Fitting an antibody to a DUF4253 protein surface

An antibody meeting this site faces mixed chemistry: strands and loops that place hydrophobic side chains among serines and charged groups. Covering the nonpolar parts releases water, but burying their polar neighbours without partners carries a cost.

The target is a DUF4253 domain-containing protein from an unclassified Nocardiopsis, possibly one domain of it: MNTEEAVERLEEHITNTVAVLPETLELEPVGPVIKGASCDDPTDGGSQDRVMAARSYWLTGLPVEDNEANAELLHQYWTDHGYVMVHDDRPDDMYIAVRNEEDAFSLALRSNIDGKLSISASSPCFWPEGTPPA

The starting antibody Fv is: VH: EVKLEESGGGLVQPGGSMKLSCAASGFKRLDFWNDWVRQSPEKGLEWVAEIWSFLGTTAIHYAESVKGRFTVSRDDSKSSVYLQMNSLRAEDTGIYYCSGGAYEYWGQGTLVTVSA VL: QVVLTQSPGIMSASPGEKVTITCSASSSVDYIYWFQQKPGTSPKLWIYSTKTLMSGVPARFRGSGSGTSYSLTISRMEAEDAATYYCQQYDDYTPTFGGGTKLEIK

Backbone model:
């Protein structure tokens, strides 16, 4: 898996996950897409270190009063589609984190201080060109 | 209540080193996003570096002007983010802010002065 | 890298006046973020995703725009609105800030 493929898989994980949410949903980026950033131990150094990709979106178009119902829709989707629950801190904190058992991509649902939901996805570490350097 | 507090700034000679700290409190969990942004009268607001961490995976990205000289790190057990600055130059002078939550939270800033 | 150019650099407004601050991008961006900064304090996220006000921001503020042209509008200036305002973008590349607009009360 190279950087372009990792970004495509991030977007697929997000798109498939949020498809269970109401049709009023719109995705708005939270910061830039992360690509090519080092995910290896800094003491390993070197231009051929593994990298990771990540993407976050605000989930807009959803009433804040529906947050728990919408979180439950995502929890059910993840449970049904091969994701393992890493965290589910509800009701004390709006935070659900999962990892896909087949490709090791992780996702999380969070709310901000205003109750606005966001979804994030990250890849496992990978080589930028898809294979270890020669 | 969520708070970020920078420390470690001061006066340093060109070529010197300095380490800034950003202590987070009031978080149940450190935010995914932590950024360093600096401000000077000449350049205004300038992004310096970011660290994104989630479930043991960490991504780090630097502004081209500091790449190779600055290192950002994060210690979740201490709820802290760090900026190690080496080979400092006069143009690195400014107020350094720690930010979280994709700029929703800002510390008060710490002044770094690089002067002979 | 996307360059953000703010206009004007400095302006004054009397209480009750409508204020418009512009942010022009060197290439098209999807969203602009606005920050308010008062002397001796850190920047505060004021408007995110072009038009959405942060909690506690007065309803007299409005963000608008698309492509390369964005603006922040205050429908009726109040003394507490005197500050420097910065725009920012998060395209797929390095985040960049505008040069700021200092808004003073007459």
């Amino acid at each position: 898996m190279n950087t372009e493929e990792a970004v495509e898989r991030l977007e697929e994980h997000i798109t498939n996950t949020v498809a269970v949410l109401p049709e009023t949903l719109e995705l708005e980026p939270v910061g830039p897409v992360i690509k090519g950033a080092s995910c290896d131990d800094p003491t390993d150094g070197g231009s051929q270190d593994r990298v990771m990709a990540a993407r976050s979106y605000w989930l807009t178009g959803l009433p804040v009063e529906d947050n728990e119902a919408n979180a439950e829709l995502l929890h059910q989707y993840w449970t049904d589609h091969g994701y393992v629950m890493v965290h589910d801190d509800r009701p004390d904190d709006m935070y659900i984190a999962v990892r896909n058992e087949e490709d090791a991509f992780s996702l999380a649902l969070r709310s901000n201080i205003d109750g606005k939901l966001s979804i994030s996805a990250s890849s496992p570490c990978f080589w930028p060109e898809g294979t270890p350097p020669a | 209540e969520v708070k970020l507090e920078e420390s470690g700034g001061g006066l340093v000679q060109p070529g010197g080193s300095m380490k800034l700290s950003c202590a987070a409190s009031g978080f149940k969990r450190l935010d995914f996003w932590n950024d360093w942004v600096r401000q000077s009268p000449e350049k205004g607001l300038e992004w310096v570096a970011e660290i994104w961490s989630f479930l043991g995976t960490t991504a780090i990205h630097y502004a081209e002007s500091v790449k190779g000289r600055f290192t950002v790190s994060r210690d979740d057990s201490k709820s802290s983010v760090y900026l190690q600055m080496n080979s400092l130059r006069a143009e690195d002078t400014g107020i350094y802010y720690c930010s979280g939550g994709a700029y929703e939270y800002w510390g008060q800033g710490t002044l770094v002065t690089v002067s002979a | 890298q996307v360059v953000l150019t703010q206009s004007p650099g400095i302006m004054s407004a009397s209480p009750g006046e409508k204020v418009t601050i512009t942010c022009s991008a060197s290439s098209s961006v999807d969203y602009i973020y606005w920050f308010q900064q008062k002397p001796g304090t850190s920047p505060k996220l004021w408007i995110y995703s072009t038009k959405t006000l942060m909690s506690g921001v007065p309803a007299r503020f409005r963000g608008s725009g698309s492509g390369t042209s964005y603006s922040l509008t205050i429908s009726r200036m109040e003394a507490e609105d005197a500050a420097t305002y910065y725009c920012q973008q998060y395209d797929d590349y390095t985040p960049t800030f505008g040069g700021g607009t200092k808004l003073e009360i007459k």

Numbering is sequential along each chain. All structures and binding outcomes here come from computational prediction, not measurement. Each mutant is made from, and compared with, the best design so far, called the reference.

The first mutant changes heavy-chain W to V at position 52, T to S at 57 and T to W at 58. W52 lies against target I34, M52 and A54, T57 meets target M52, and T58 grazes target S38. The result is a poorer predicted binder and is discarded. All three replacements make only glancing contacts, suggesting that a hydrophobic patch loses its cover.

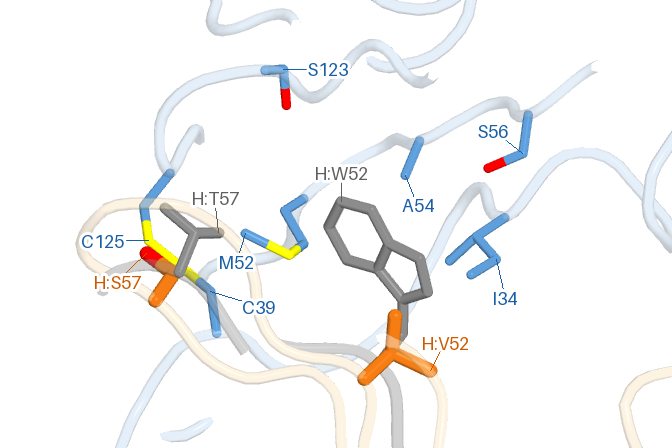
Heavy-chain W to V at 52 and T to S at 57 near target I34, M52 and A54, with old side chains gray, new ones orange and target residues blue. In every panel, a dashed line is a polar contact in that particular model; some don't hold up in repeat predictions, and the text doesn't count them.

The next pairs heavy-chain W to F at position 52, over that patch, with F to L at 54, where the ring contacts target S106, L107, A108 and S122. The predicted effect is strongly positive, and this becomes the reference. F52 keeps the tryptophan's partners, while L54 trades target A108 for S120 and A121. Heavy-chain R29 and W33 gain hydrogen bonds to target H87 and S56 respectively, though polar links to target D92 and D93 disappear. Smaller hydrophobic groups may seat the loop better, but neither mutation can be credited alone.

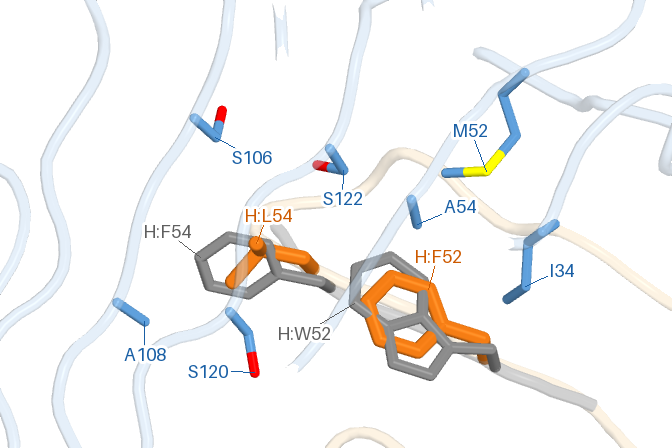
Heavy-chain W to F at 52 and F to L at 54, with target I34, M52, S106 and S122.

Light-chain Y to W at position 90 alters a ring resting on target G31 and P32. This is predicted to be helpful and is carried forward. W90 keeps both contacts and reaches target V30, probably because its broader ring covers more of this largely nonpolar loop.

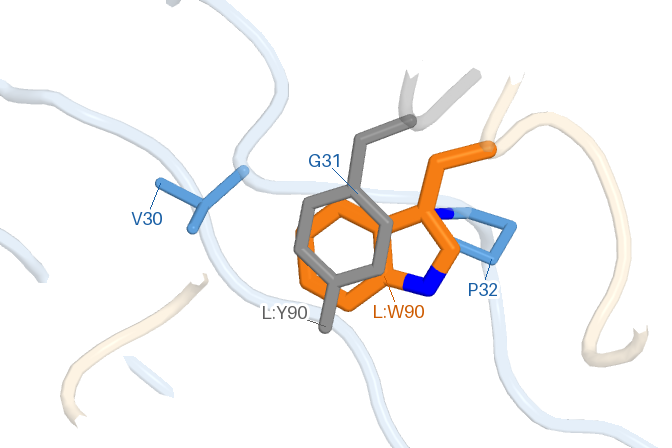
Light-chain Y to W at 90 beside target V30, G31 and P32.

Heavy-chain L to Q at position 54 comes with light-chain Y to I at 48. The leucine touches target S106, L107 and S120 through S122; the tyrosine contacts target W58 and hydrogen-bonds to K116. The predicted effect is negative, so the reference stands. Q54 hydrogen-bonds to target S122 and the S106 backbone but leaves L107 and A121, while I48 loses target K116. The new bonds may not repay the lost contacts and the cost of burying an amide.

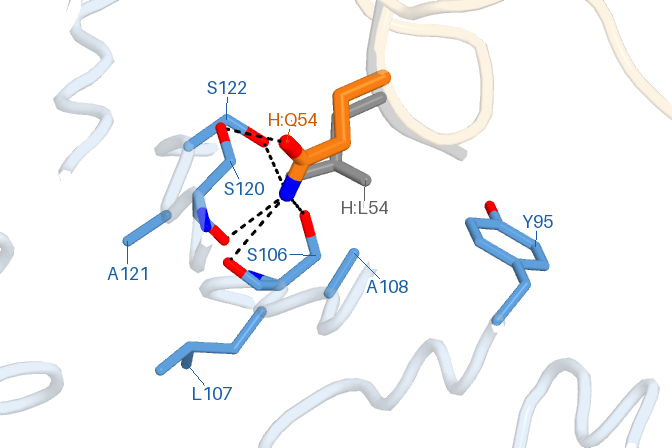
Heavy-chain L to Q at 54 among target S106, L107, S120 and S122.

Heavy-chain A to F at position 102 replaces a methyl group that just reaches target V30. The mutation is predicted to be harmful and is dropped. F102 contacts target V30, S56, W58 and S118, but heavy-chain L54 loses target S120. The added bulk may disturb the fit elsewhere.

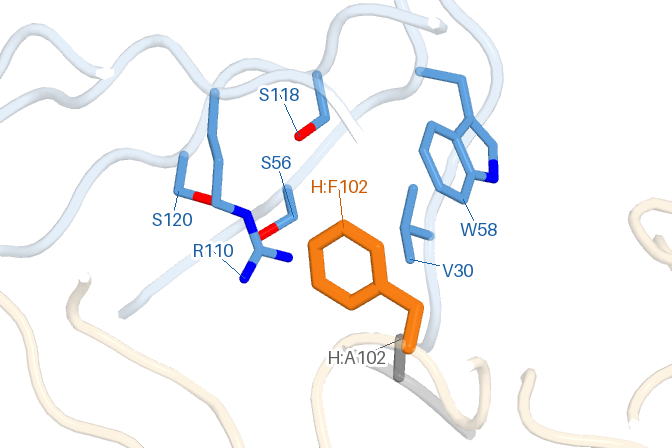
Heavy-chain A to F at 102 near target V30, S56, W58 and S118.

Heavy-chain W to F at position 33 changes a residue that touches target I34 and hydrogen-bonds to S56. Predicted binding is about the same, and the reference stays. F33 only skims target V30, I34 and S56, so the tryptophan's contacts appear dispensable.

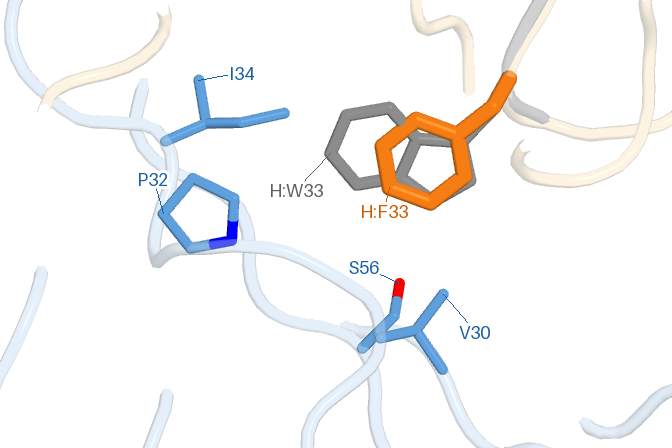
Heavy-chain W to F at 33 with target V30, I34 and S56.

Two light-chain mutations follow, S to Q at position 55 and D to V at 91. The serine hydrogen-bonds to target D114, and the aspartate brushes target P32. The predicted effect is neutral, and neither is kept. Q55 touches target D114 without the bond, and V91 has no lasting partner. A new hydrogen bond from light-chain Y31 to the target G31 backbone may compensate.

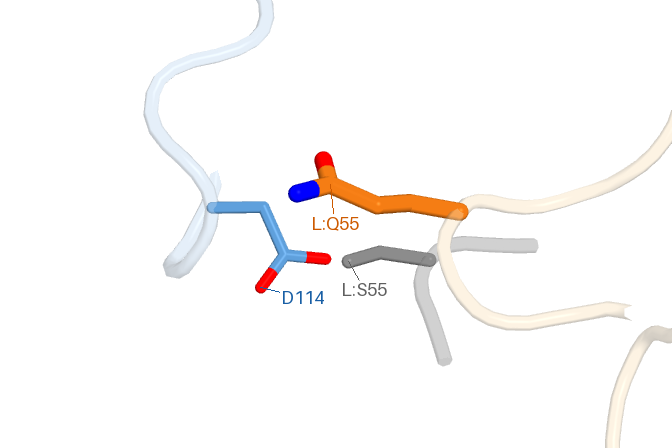
Light-chain S to Q at 55 beside target D114.

Heavy-chain F to Y at position 27 and D to H at 31 both involve target R110, which F27 grazes and D31 holds in a salt bridge. The pair is predicted to be harmless, with no gain to carry forward. Y27 lightly touches target D93 and R110, and H31 stays against that arginine without the bridge. An ion pair can be worth little when water competes for its charges, as it may here.

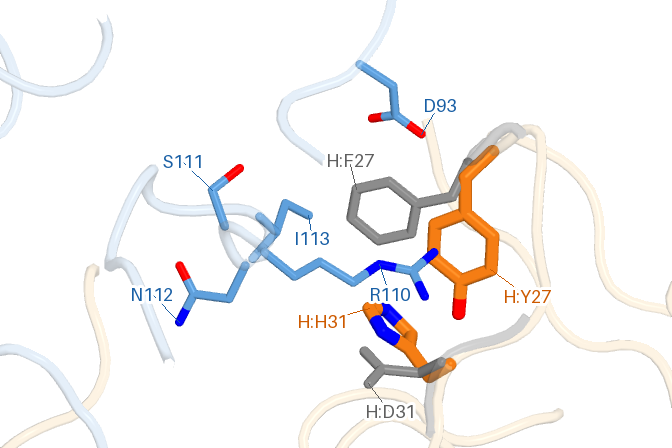
Heavy-chain F to Y at 27 and D to H at 31 near target D93 and R110.

Another mutant combines heavy-chain F to Y at position 52 with L to F at 55. F52 covers target I34, M52 and A54, while L55 meets target V86, A97 and R99, its backbone hydrogen-bonding to that arginine. This is a poorer predicted binder and is set aside. Y52 keeps the same partners, but F55 exchanges target R99 for S106, and heavy-chain L54 loses target S120. The ring at 55 may shift the loop, though the hydroxyl at 52 could also contribute.

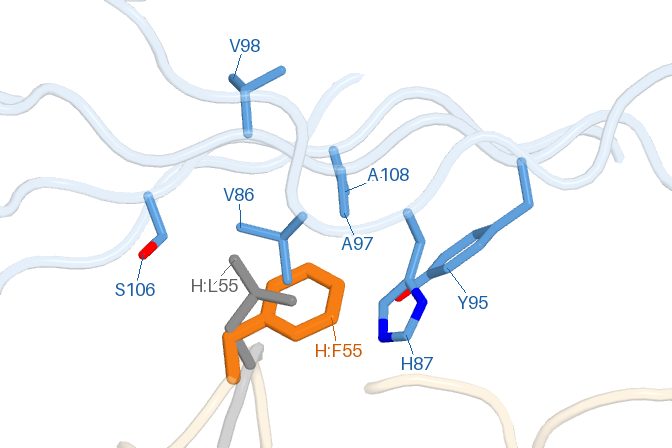
Heavy-chain L to F at 55 among target V86, A97 and S106.

Heavy-chain R to L at position 29 accompanies light-chain D to E at 92. The arginine engages target H87, D89, Y95 and, through its backbone, R110; the aspartate skims target P32. Predicted binding hardly changes, leaving the reference in place. L29 has no stable contact, and E92 remains peripheral. Heavy-chain D31 swaps target R110 for a hydrogen bond to target Y95, but the contacts do not fully explain why so much loss is tolerated.

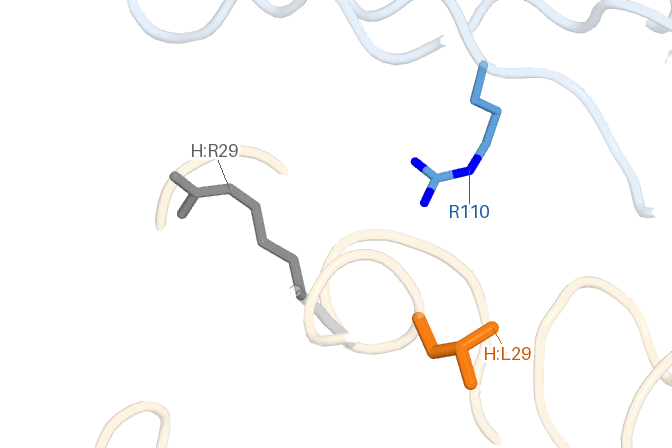
Heavy-chain R to L at 29 near target R110, with the old binder overlaid on the new pose.

Heavy-chain F to L at position 52, on its own, changes the residue covering target I34, M52 and A54. The predicted effect is strongly negative, so phenylalanine stays. L52 reaches only target I34, and heavy-chain F32 loses target Y95 and A108. Hydrophobicity alone seems insufficient: a flat ring probably spans the patch and steadies the neighbouring loop.

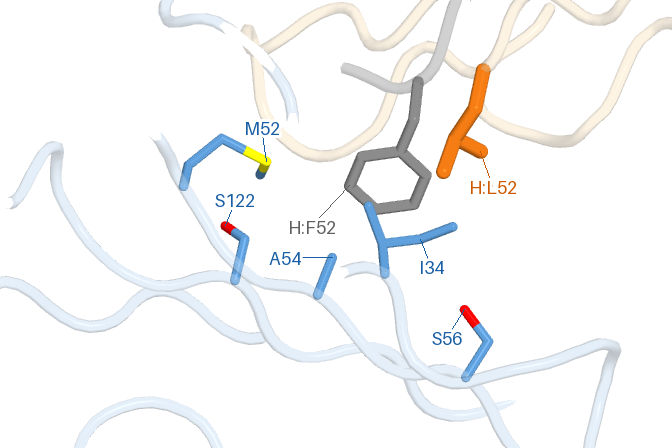
Heavy-chain F to L at 52 with target I34, M52 and A54.

Next come heavy-chain D to P at position 31, W to Y at 33 and T to S at 58. D31 pairs with target R110, W33 contacts target I34 and S56, and T58 shares a backbone hydrogen bond with target D40. The mutant is a better predicted binder and becomes the reference. P31 gives up the salt bridge, S58 keeps the backbone bond, and Y33 settles against target V30 and S56, hydrogen-bonding to the serine. Contacts also appear with target D93 and G36. Tyrosine may suit this partly polar spot, but its share of the gain is not isolated.

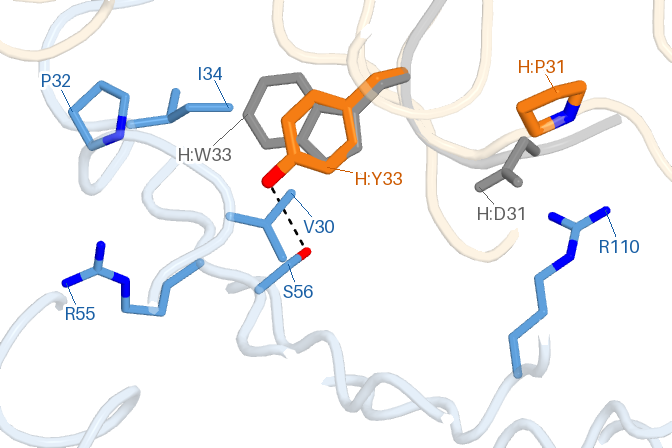
Heavy-chain W to Y at 33 and D to P at 31 with target V30, S56 and R110.

Light-chain D to R at position 91 reverses a charge at the edge of target P32. The predicted effect is negligible, and aspartate is retained. R91 finds no steady partner, which probably explains the indifference, although light-chain Y31 gains contact with target G31.

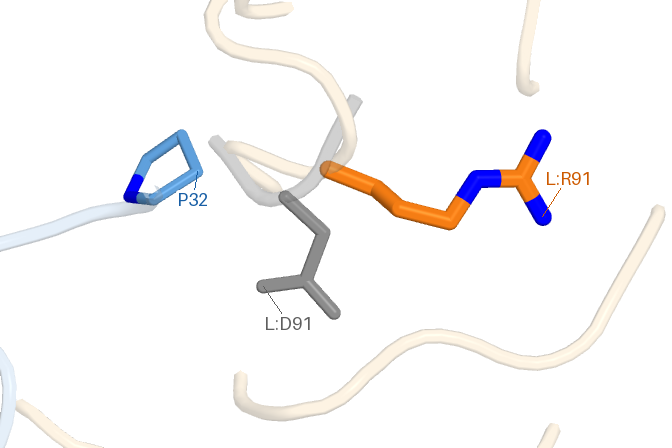
Light-chain D to R at 91 near target P32.

Heavy-chain P to M at position 31 joins light-chain T to V at 52. The proline grazes target R110, and the threonine hydrogen-bonds to target E28. This is a comparable predicted binder and is not adopted. M31 lies along target R110 while V52 loses the hydrogen bond, so the changes may cancel or may each matter little.

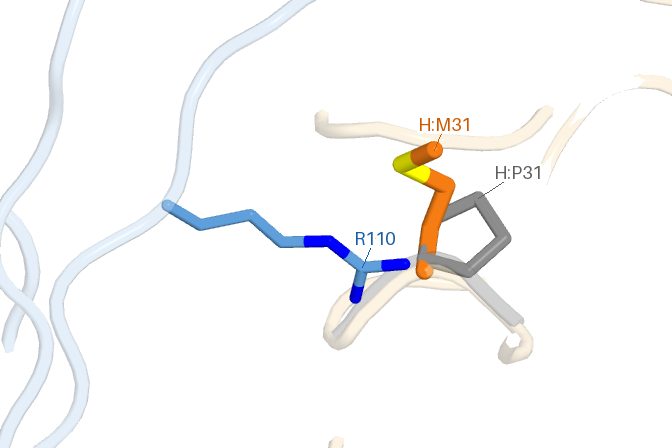
Heavy-chain P to M at 31 beside target R110.

Heavy-chain L to V at position 30 and F to D at 32 come with light-chain Y to D at 48. The L30 backbone bonds to target R110, F32 contacts target Y95, A108, R110 and S120, and Y48 meets target E28, W58 and K116. Together they are predicted to be harmless, and the reference is unchanged. V30 keeps the backbone bond, while D48 retains only faint contacts. D32 forms a salt bridge with target R110, which may offset the loss of both rings.

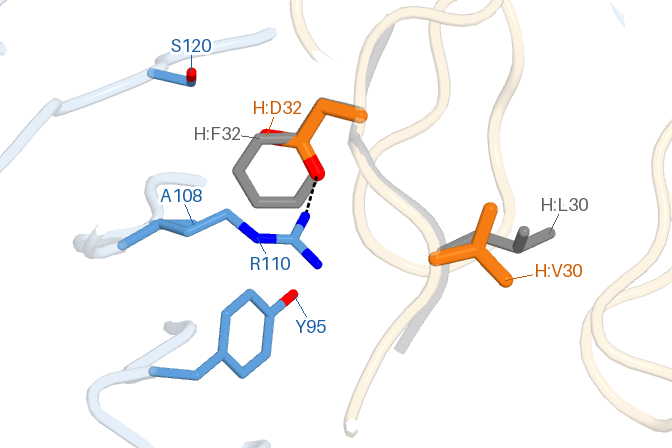
Heavy-chain F to D at 32 and L to V at 30 with target Y95, A108, R110 and S120.

The best design overall, a far better predicted binder than the start, carries heavy-chain P31, Y33, F52, L54 and S58 with light-chain W90: VH: EVKLEESGGGLVQPGGSMKLSCAASGFKRLPFYNDWVRQSPEKGLEWVAEIFSLLGTSAIHYAESVKGRFTVSRDDSKSSVYLQMNSLRAEDTGIYYCSGGAYEYWGQGTLVTVSA VL: QVVLTQSPGIMSASPGEKVTITCSASSSVDYIYWFQQKPGTSPKLWIYSTKTLMSGVPARFRGSGSGTSYSLTISRMEAEDAATYYCQQWDDYTPTFGGGTKLEIK

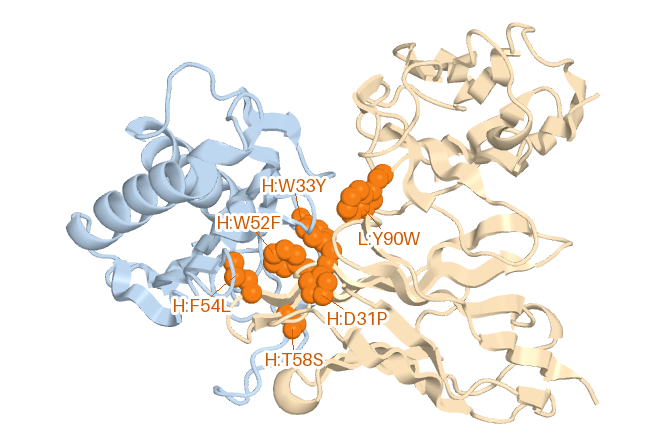
The final complex, with the target pale blue, the binder pale orange and side chains differing from the start as orange spheres.

For this target, the predictions favor phenylalanine at heavy-chain 52 over target I34, M52 and A54, and tryptophan at light-chain 90 along target V30 through P32. Combined mutations also support leucines at heavy-chain 54 and 55 and tyrosine at heavy-chain 33, beside target S56. Charges at heavy-chain 29 and 31 and light-chain 91 appear negotiable. The predictions argue against aliphatic residues at heavy-chain 52, a bulky ring at heavy-chain 102 and, less certainly, glutamine at heavy-chain 54 or phenylalanine at 55. Hydrophobic groups matched in shape to their patches fare better in these models than simply adding contacts.